The target is a DUF3291 domain-containing protein from Bacteroidota: MIYLAQVNIAKMIDEIDSPIMADFVNSLDRINALAENSPGFVWRLIEEGNNATSISVFDDRFIIVNMSVWKTMDHLFKFTYSSDHVEIFKRRKEWFHKITEMHMAFWFIDEKTIPTPEEAKKRLAYLQEHGETPYAFTFKSKFTAEDAANYRPIN

The starting design was a 70-residue minibinder: LIPLLFYYLDPELYDSPEFDRRFFKIHADFIRQAEEEQAKYSSPEERQKVYDKEFAKFMKQGFKLYDEFQ

The predicted pose of the binder on its target:
């Protein structure tokens, strides 16, 4: 089976353990439980504190990384527009700076593979350089797993 | 936090209080209508069917709103 992997990054206004971020942090267990119990959920990135991925992969301790794997894009959309997720998204400006460049990417992944933050960074960079391709795309595209299997990314 | 589709397609909408107000009203109406339709059925399969129907209507309304702001 071929699944959909996603990444998005956001830049926090303050450190994860600051008072400004507290309501966001306090909502994470509930939103993550919602995702884990949603139809089509497969996997999500779980990180302990200290922004290790943000520093080691993205060179910015204020970047937060969100990664997940879903059976289909439709499953991801239905989670994305769930009531609990939208209510938190409404408050986004309290916690995150606006990012106007490539901050989200999708790609296809084999059911037995776990994506890594390093892979996600490569997919984001590829999307920014080449636009929508079967290797890295967004909501704008309707690529299939077959499209990805036939595509050869540029080294 | 996964960005909502329309804000990715046009980042200028991210700073539009009017788009926020209208989109989140459409979403709230969708949630209310989906709950009302689902309450008519006890079967998980029927409840999912009506949710999917209301979700499709919501997405169409969202794209129509997006087009108005272009």
């Amino acid at each position: 089976m071929i699944y959909l992997a996603q990444v998005n990054i956001a830049k926090m206004i303050d450190e994860i353990d600051s008072p400004i971020m507290a309501d966001f942090v306090n909502s994470l267990d509930r939103i993550n439980a919602l995702a884990e119990n949603s139809p089509g959920f497969v996997w999500r990135l779980i990180e302990e504190g200290n922004n290790a991925t943000s520093i080691s992969v993205f060179d910015d301790r204020f970047i937060i990384v969100n990664m997940s794997v879903w059976k289909t894009m439709d499953h991801l959309f239905k989670f994305t527009y769930s009531s609990d997720h939208v209510e938190i998204f409404k408050r986004r400006k309290e916690w995150f700076h606006k990012i106007t460049e490539m901050h989200m990417a999708f790609w296809f992944i084999d059911e037995k593979t776990i994506p890594t933050p390093e892979e996600a960074k490569k997919r984001l960079a590829y999307l920014q350089e080449h636009g929508e391709t079967p290797y890295a795309f967004t909501f704008k595209s309707k690529f299939t797993a077959e499209d990805a299997a036939n595509y050869r990314p540029i080294n | 936090l996964i960005p909502l589709l329309f804000y990715y397609l046009d980042p200028e909408l991210y700073d539009s209080p009017e788009f926020d107000r209208r989109f989140f009203k459409i979403h709230a109406d969708f949630i209310r209508q989906a709950e009302e339709e689902q309450a008519k059925y006890s079967s998980p399969e029927e409840r999912q069917k009506v949710y999917d129907k209301e979700f499709a209507k919501f997405m169409k309304q969202g794209f129509k709103l997006y087009d108005e702001f272009q």

The site centred on a largely helical stretch of the target, where Phe77, Tyr81, Val86 and Phe89 lay among the basic residues Lys78, Lys90, Arg92 and Lys93. Nearby strands and the loops around Lys98 and Phe139 completed the surface. Every structure and binding outcome here was computed rather than measured.

## Step 1: positions 24 and 55

The modelled interaction got weaker with p.Phe24Leu + p.Phe55Leu. In binder helix 3, Phe24 had rested against target Val86, Phe89 and Lys90, while Phe55 in helix 4 had met target Phe77, Lys78 and Tyr81. Each leucine kept only the lysine contact, suggesting too little reach, though neither was tested alone.

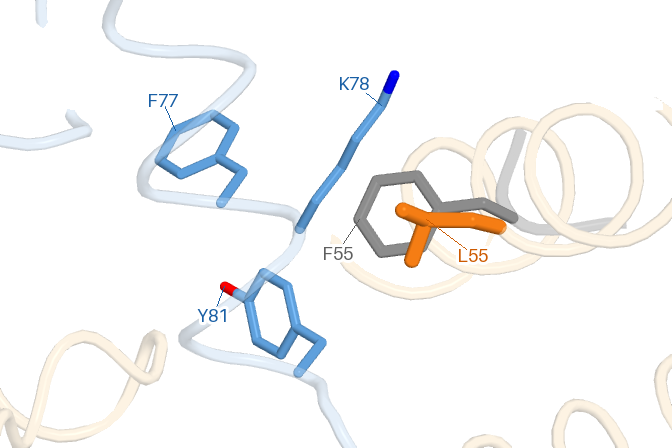
p.Phe55Leu beside target Phe77, Lys78 and Tyr81, with the old side chain gray, the new one orange and target residues blue. Each close-up shows one of several predicted models, with close polar atoms joined by dashes; only those that persist from model to model count as bonds in the text.

## Step 2: position 2

In the binder's opening loop, p.Ile2Tyr was predicted to boost binding and became the running best. Tyrosine kept isoleucine's contacts with target Gln6 and Phe79 and its backbone hydrogen bond to His85. It gave up Thr80 but added packing against Ala35, Asn66, Ser68 and His85, so the larger ring probably filled this space better.

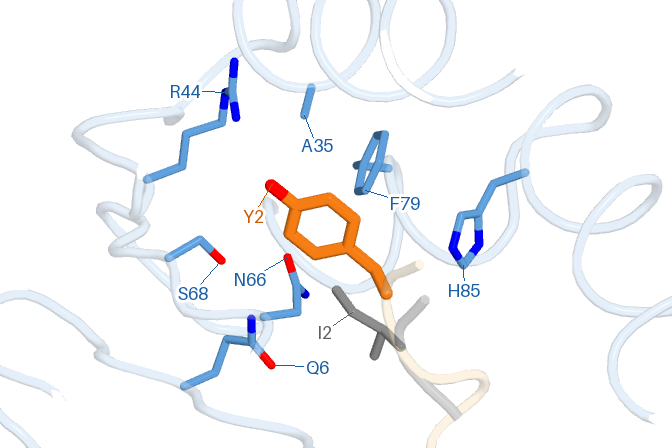
p.Ile2Tyr among target Gln6, Asn66, Ser68, Phe79 and His85.

## Step 3: positions 5 and 31

Combining p.Leu5Arg + p.Ile31Tyr gave a predicted loss. In binder helix 1, Arg5 still met target Phe77, Tyr81 and Phe139 but lost leucine's contact with Phe106. Position 31, in helix 3, touched target Ser83 either way. Either substitution could have been responsible.

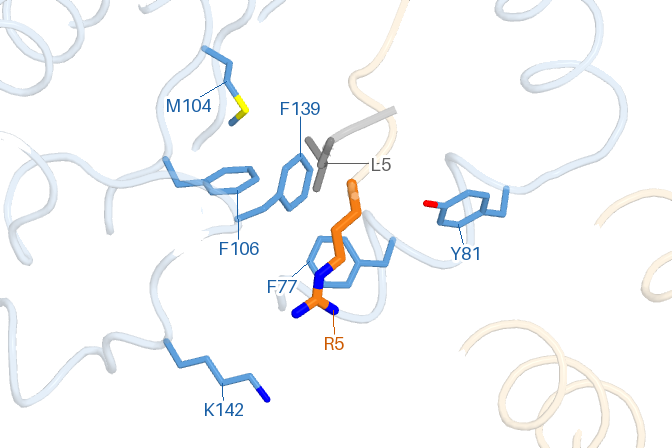
p.Leu5Arg near target Phe77, Tyr81, Phe106 and Phe139.

## Step 4: position 5

The substitution p.Leu5Glu made a better predicted binder and was carried forward. Glutamate also lost target Phe106, while keeping Phe77, Phe139 and the backbone hydrogen bond to Tyr81, so its own contacts did not explain the gain. Elsewhere, binder Tyr2 acquired a hydrogen bond to target Ser68.

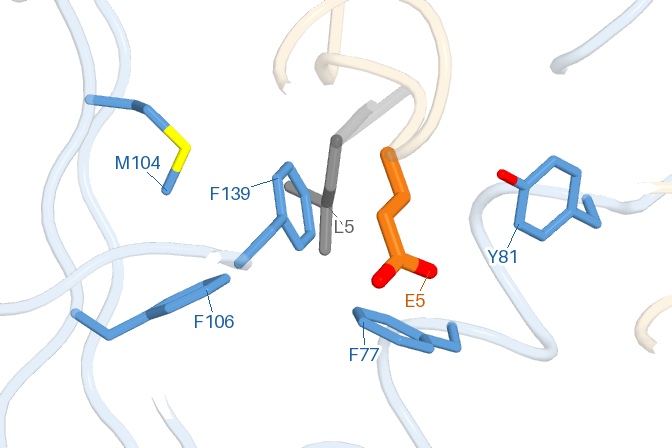
p.Leu5Glu with target Phe77, Tyr81, Phe106 and Phe139.

## Step 5: position 27

In binder helix 3, p.His27Ile was predicted to diminish binding. Histidine had touched target Val86 and hydrogen-bonded to the backbone of Tyr81. Isoleucine packed against both, but its hydrocarbon side chain could not make that bond, which probably outweighed the added packing.

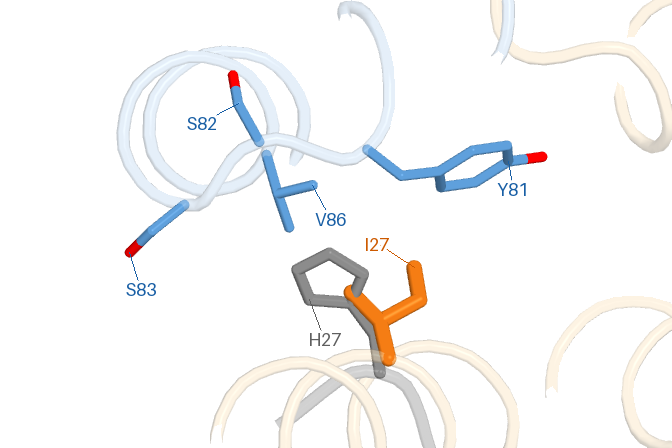
p.His27Ile beside target Tyr81, Ser82, Ser83 and Val86.

## Step 6: position 5

Reversing the charge with p.Glu5Arg weakened the modelled interaction. Arginine made the same contacts with target Phe77, Tyr81 and Phe139, though binder Tyr2 lost its hydrogen bond to target Ser68. A negative charge may suit this lysine-rich site better, even without a direct salt bridge.

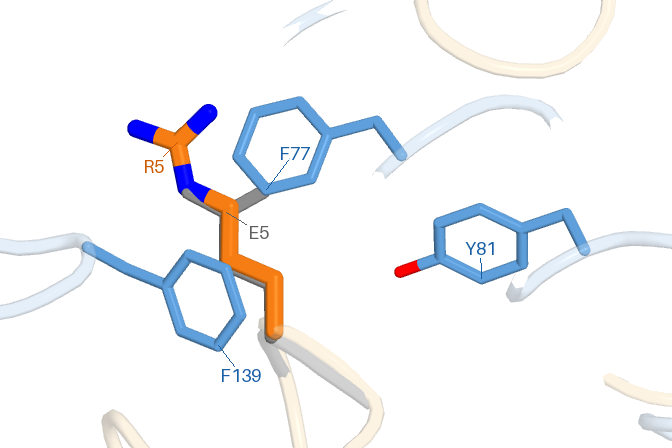
p.Glu5Arg against target Phe77, Tyr81 and Phe139.

## Step 7: positions 11 and 15

Predicted binding was about the same after p.Pro11Ala + p.Asp15Glu, and this helix 2 pair was not kept. Binder position 11 only grazed the target in either form. Binder Asp15 had formed salt bridges with target Lys93 and Lys98, whereas glutamate, in a shifted pose, bridged to Lys93 and simply packed against Lys98.

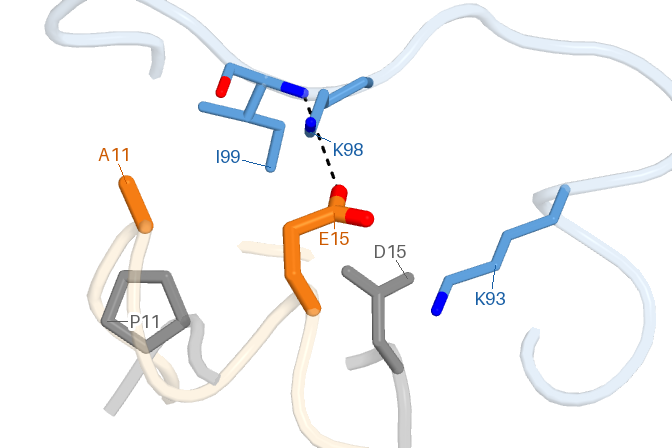
p.Pro11Ala + p.Asp15Glu near target Lys93, Lys98 and Ile99.

## Step 8: position 6

With p.Phe6Leu, in binder helix 1, the modelled interaction held level and the running best stood. Phenylalanine had only brushed target Tyr81, while leucine met Phe77, Tyr81 and Phe139. However, the binder moved and its Leu1 lost a backbone hydrogen bond to target Asn8, so gains and losses may have cancelled.

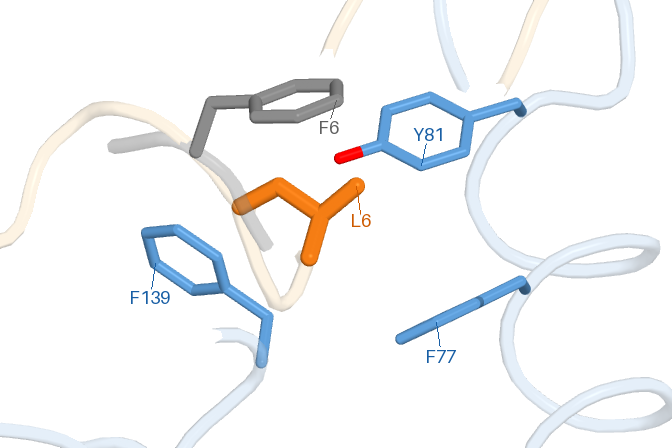
p.Phe6Leu beside target Phe77, Tyr81 and Phe139, with the old binder laid onto the new pose.

## Step 9: position 30

A poorer predicted binder came from p.Phe30Leu. The helix 3 phenylalanine had made only glancing contact with target Tyr81, and leucine made no consistent contact. So small a difference hardly explained the result, although the ring may have supported the binder's own fold.

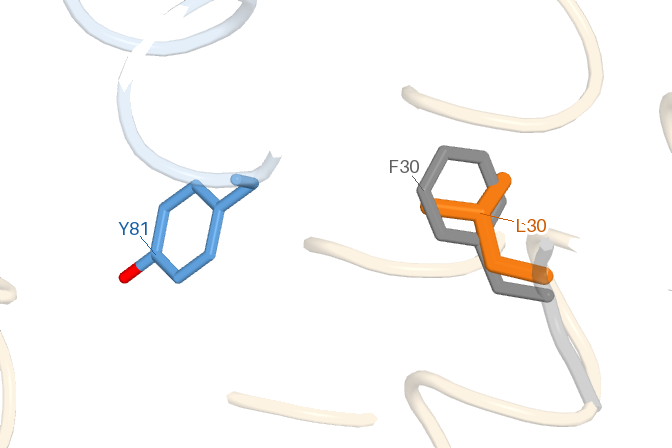
p.Phe30Leu near target Tyr81.

## Step 10: positions 9 and 27

The pair p.Leu9Tyr + p.His27Met brought a large predicted loss. In binder helix 1, Leu9 had packed against target Phe139 and Lys140, but tyrosine merely skimmed His103. Binder Met27 touched target Tyr81 and Val86 without histidine's hydrogen bond, echoing step 5. The pose also shifted, and the cost could not be divided between the substitutions.

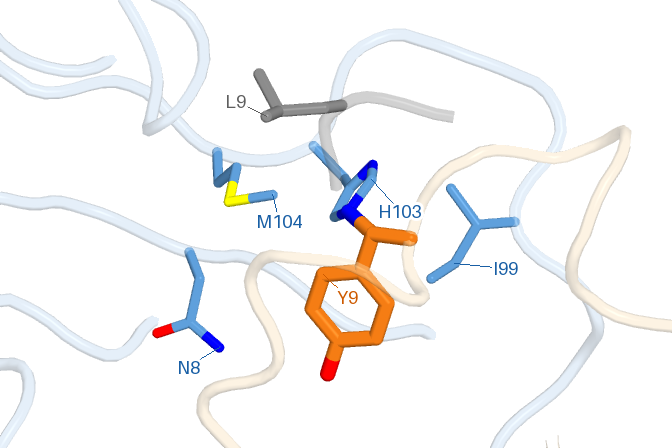
p.Leu9Tyr near target Asn8, Ile99, His103 and Met104, with the old binder overlaid on the new pose.

## Step 11: position 7

The helix 1 substitution p.Tyr7Leu made little difference to predicted binding and was left behind. Tyrosine had leaned on target Phe89. In a shifted pose, leucine instead met Tyr81 and Phe139, with a backbone hydrogen bond to Tyr81. Binder Leu1 again lost its bond to target Asn8, suggesting another even trade.

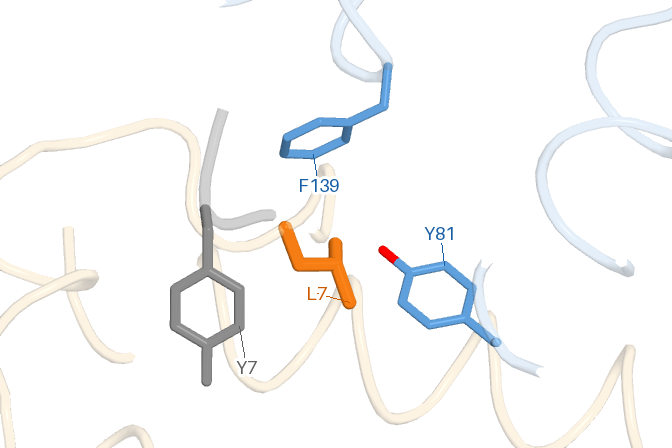
p.Tyr7Leu beside target Tyr81 and Phe139, with the old binder superimposed on the new pose.

## Step 12: position 5

The design carrying p.Glu5Ile was expected to be a weaker binder. Isoleucine preserved glutamate's contacts and even added packing against target Tyr81, so lost contacts were no explanation. Glutamate had now outranked leucine, arginine and isoleucine, consistent with a preference for negative charge.

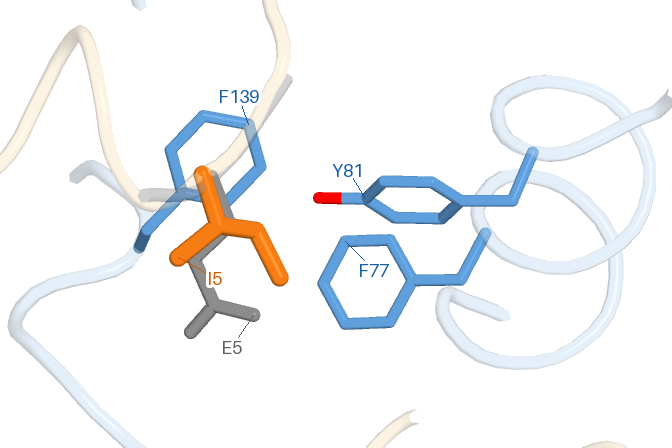
p.Glu5Ile with target Phe77, Tyr81 and Phe139.

## Step 13: positions 20 and 24

The modelled interaction got far weaker with p.Asp20Gln + p.Phe24Glu, both in binder helix 3. Neutral glutamine gave up aspartate's salt bridge to target Arg92. Glutamate kept target Lys90 but lost Val86 and Phe89, hydrophobic partners poorly suited to a charged group. The pose shifted, and both changes plausibly contributed.

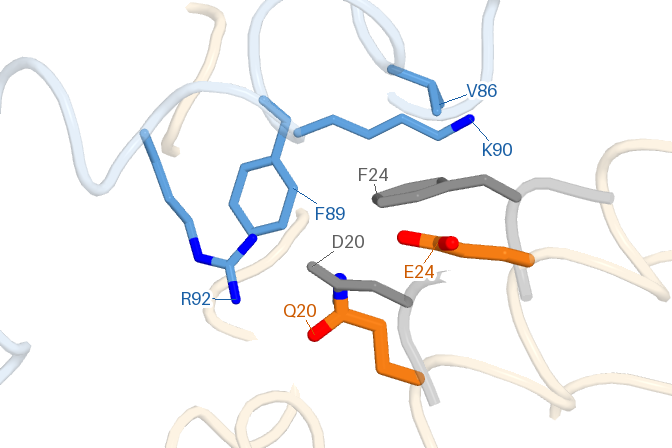
p.Asp20Gln + p.Phe24Glu facing target Val86, Phe89, Lys90 and Arg92.

## Step 14: positions 14 and 63

Together, p.Tyr14Trp + p.Phe63Tyr gave a predicted gain and became the running best. In binder helix 2, tryptophan retained tyrosine's contacts with target Arg92, Lys93 and Lys98 and extended to Phe96, His97 and Ile99. Binder Glu12 also gained a salt bridge to target Lys98. Position 63, in helix 4, had no lasting target contact before or after. The broader ring at 14 offered a plausible explanation, but the substitutions were not separated.

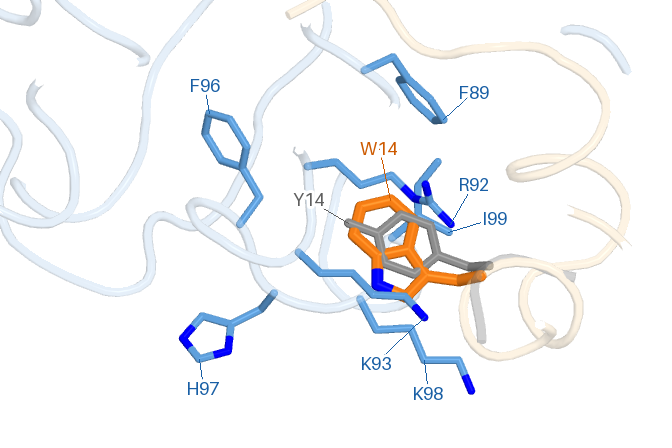
p.Tyr14Trp among target Arg92, Lys93, Phe96, His97, Lys98 and Ile99.

## Step 15: position 14

Predicted binding diminished with p.Trp14Ile. The backbone hydrogen bonds to target Arg92 and Lys93 survived, but packing shrank to Lys93 alone. The short, branched side chain apparently could not span the target loop that tryptophan had covered.

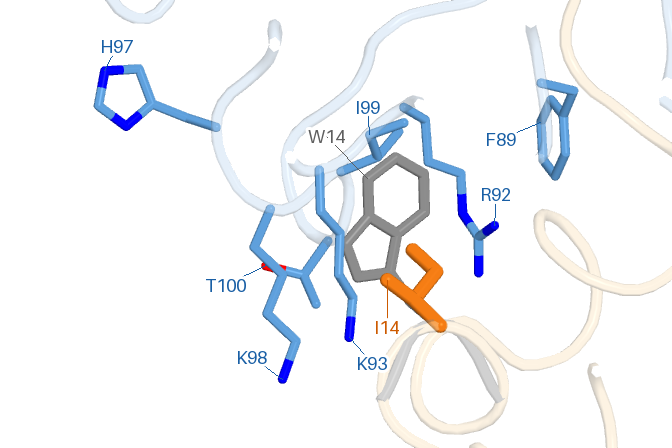
p.Trp14Ile beside target Arg92, Lys93, His97, Lys98 and Ile99.

## Step 16: position 3

In the binder's opening loop, p.Pro3Phe left the modelled interaction essentially unchanged and was not retained. Phenylalanine added target Met102 and Met104 to proline's contacts with Asn8 and Phe139, while binder Leu1 lost target Ile88. Extra bulk here brought no evident benefit.

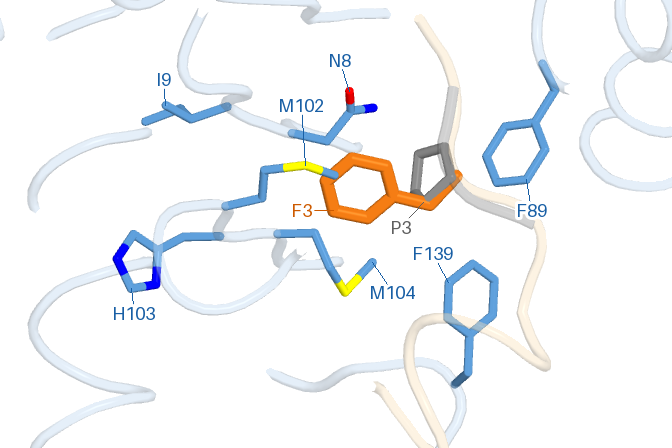
p.Pro3Phe near target Asn8, Met102, Met104 and Phe139.

## Step 17: position 3

The p.Pro3Thr variant was expected to bind about as well as the running best, which stayed in place. Threonine kept target Phe139 and replaced packing against Asn8 with hydrogen bonds to Asn8 and His103. Those bonds may only have repaid the cost of removing polar groups from water.

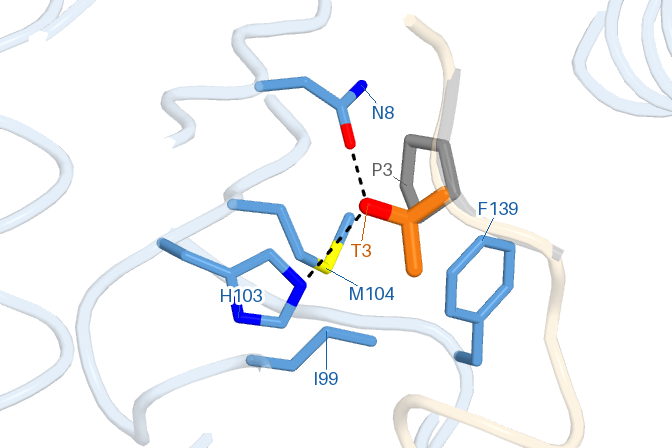
p.Pro3Thr with target Asn8, His103 and Phe139.

## The overall best and what the predictions favored

The best design came from step 14 and carried p.Ile2Tyr + p.Leu5Glu + p.Tyr14Trp + p.Phe63Tyr. It was a far better predicted binder than the start, with a confidently modelled interface.

Its sequence was: LYPLEFYYLDPELWDSPEFDRRFFKIHADFIRQAEEEQAKYSSPEERQKVYDKEFAKFMKQGYKLYDEFQ

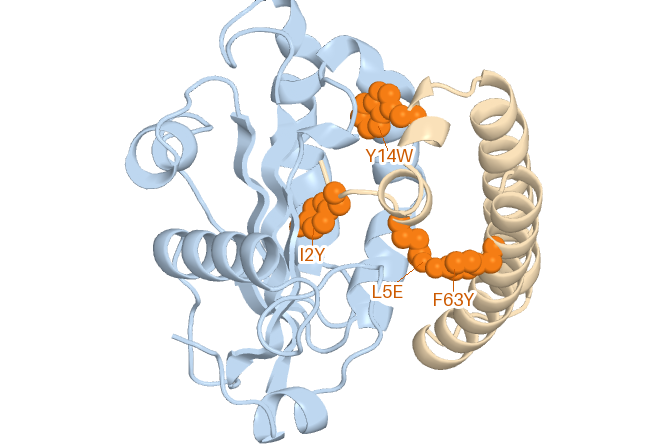
The whole final complex, with the target pale blue, the binder pale orange and side chains that differ from the start as orange spheres.

The predictions favored large aromatic side chains at key binder positions: tyrosine at 2, reaching target Ser68 and His85, and tryptophan at 14, across the target's Phe96 to Ile99 stretch. They also preferred glutamate at 5, a hydrogen-bonding histidine at 27 and phenylalanine at 30. Evidence from paired substitutions supported keeping binder Phe24 and Phe55 against the target's hydrophobic helical surface, binder Leu9 against target Phe139, and binder Asp20 opposite target Arg92.

Binder positions 3, 6, 7, 11 and 15 tolerated the alternatives tried, though often with a shifted pose. The changes to avoid, by these predictions, were shrinking or charging the aromatic anchors, placing arginine or an aliphatic residue at 5, and trading the hydrogen bond at 27 for hydrophobic packing.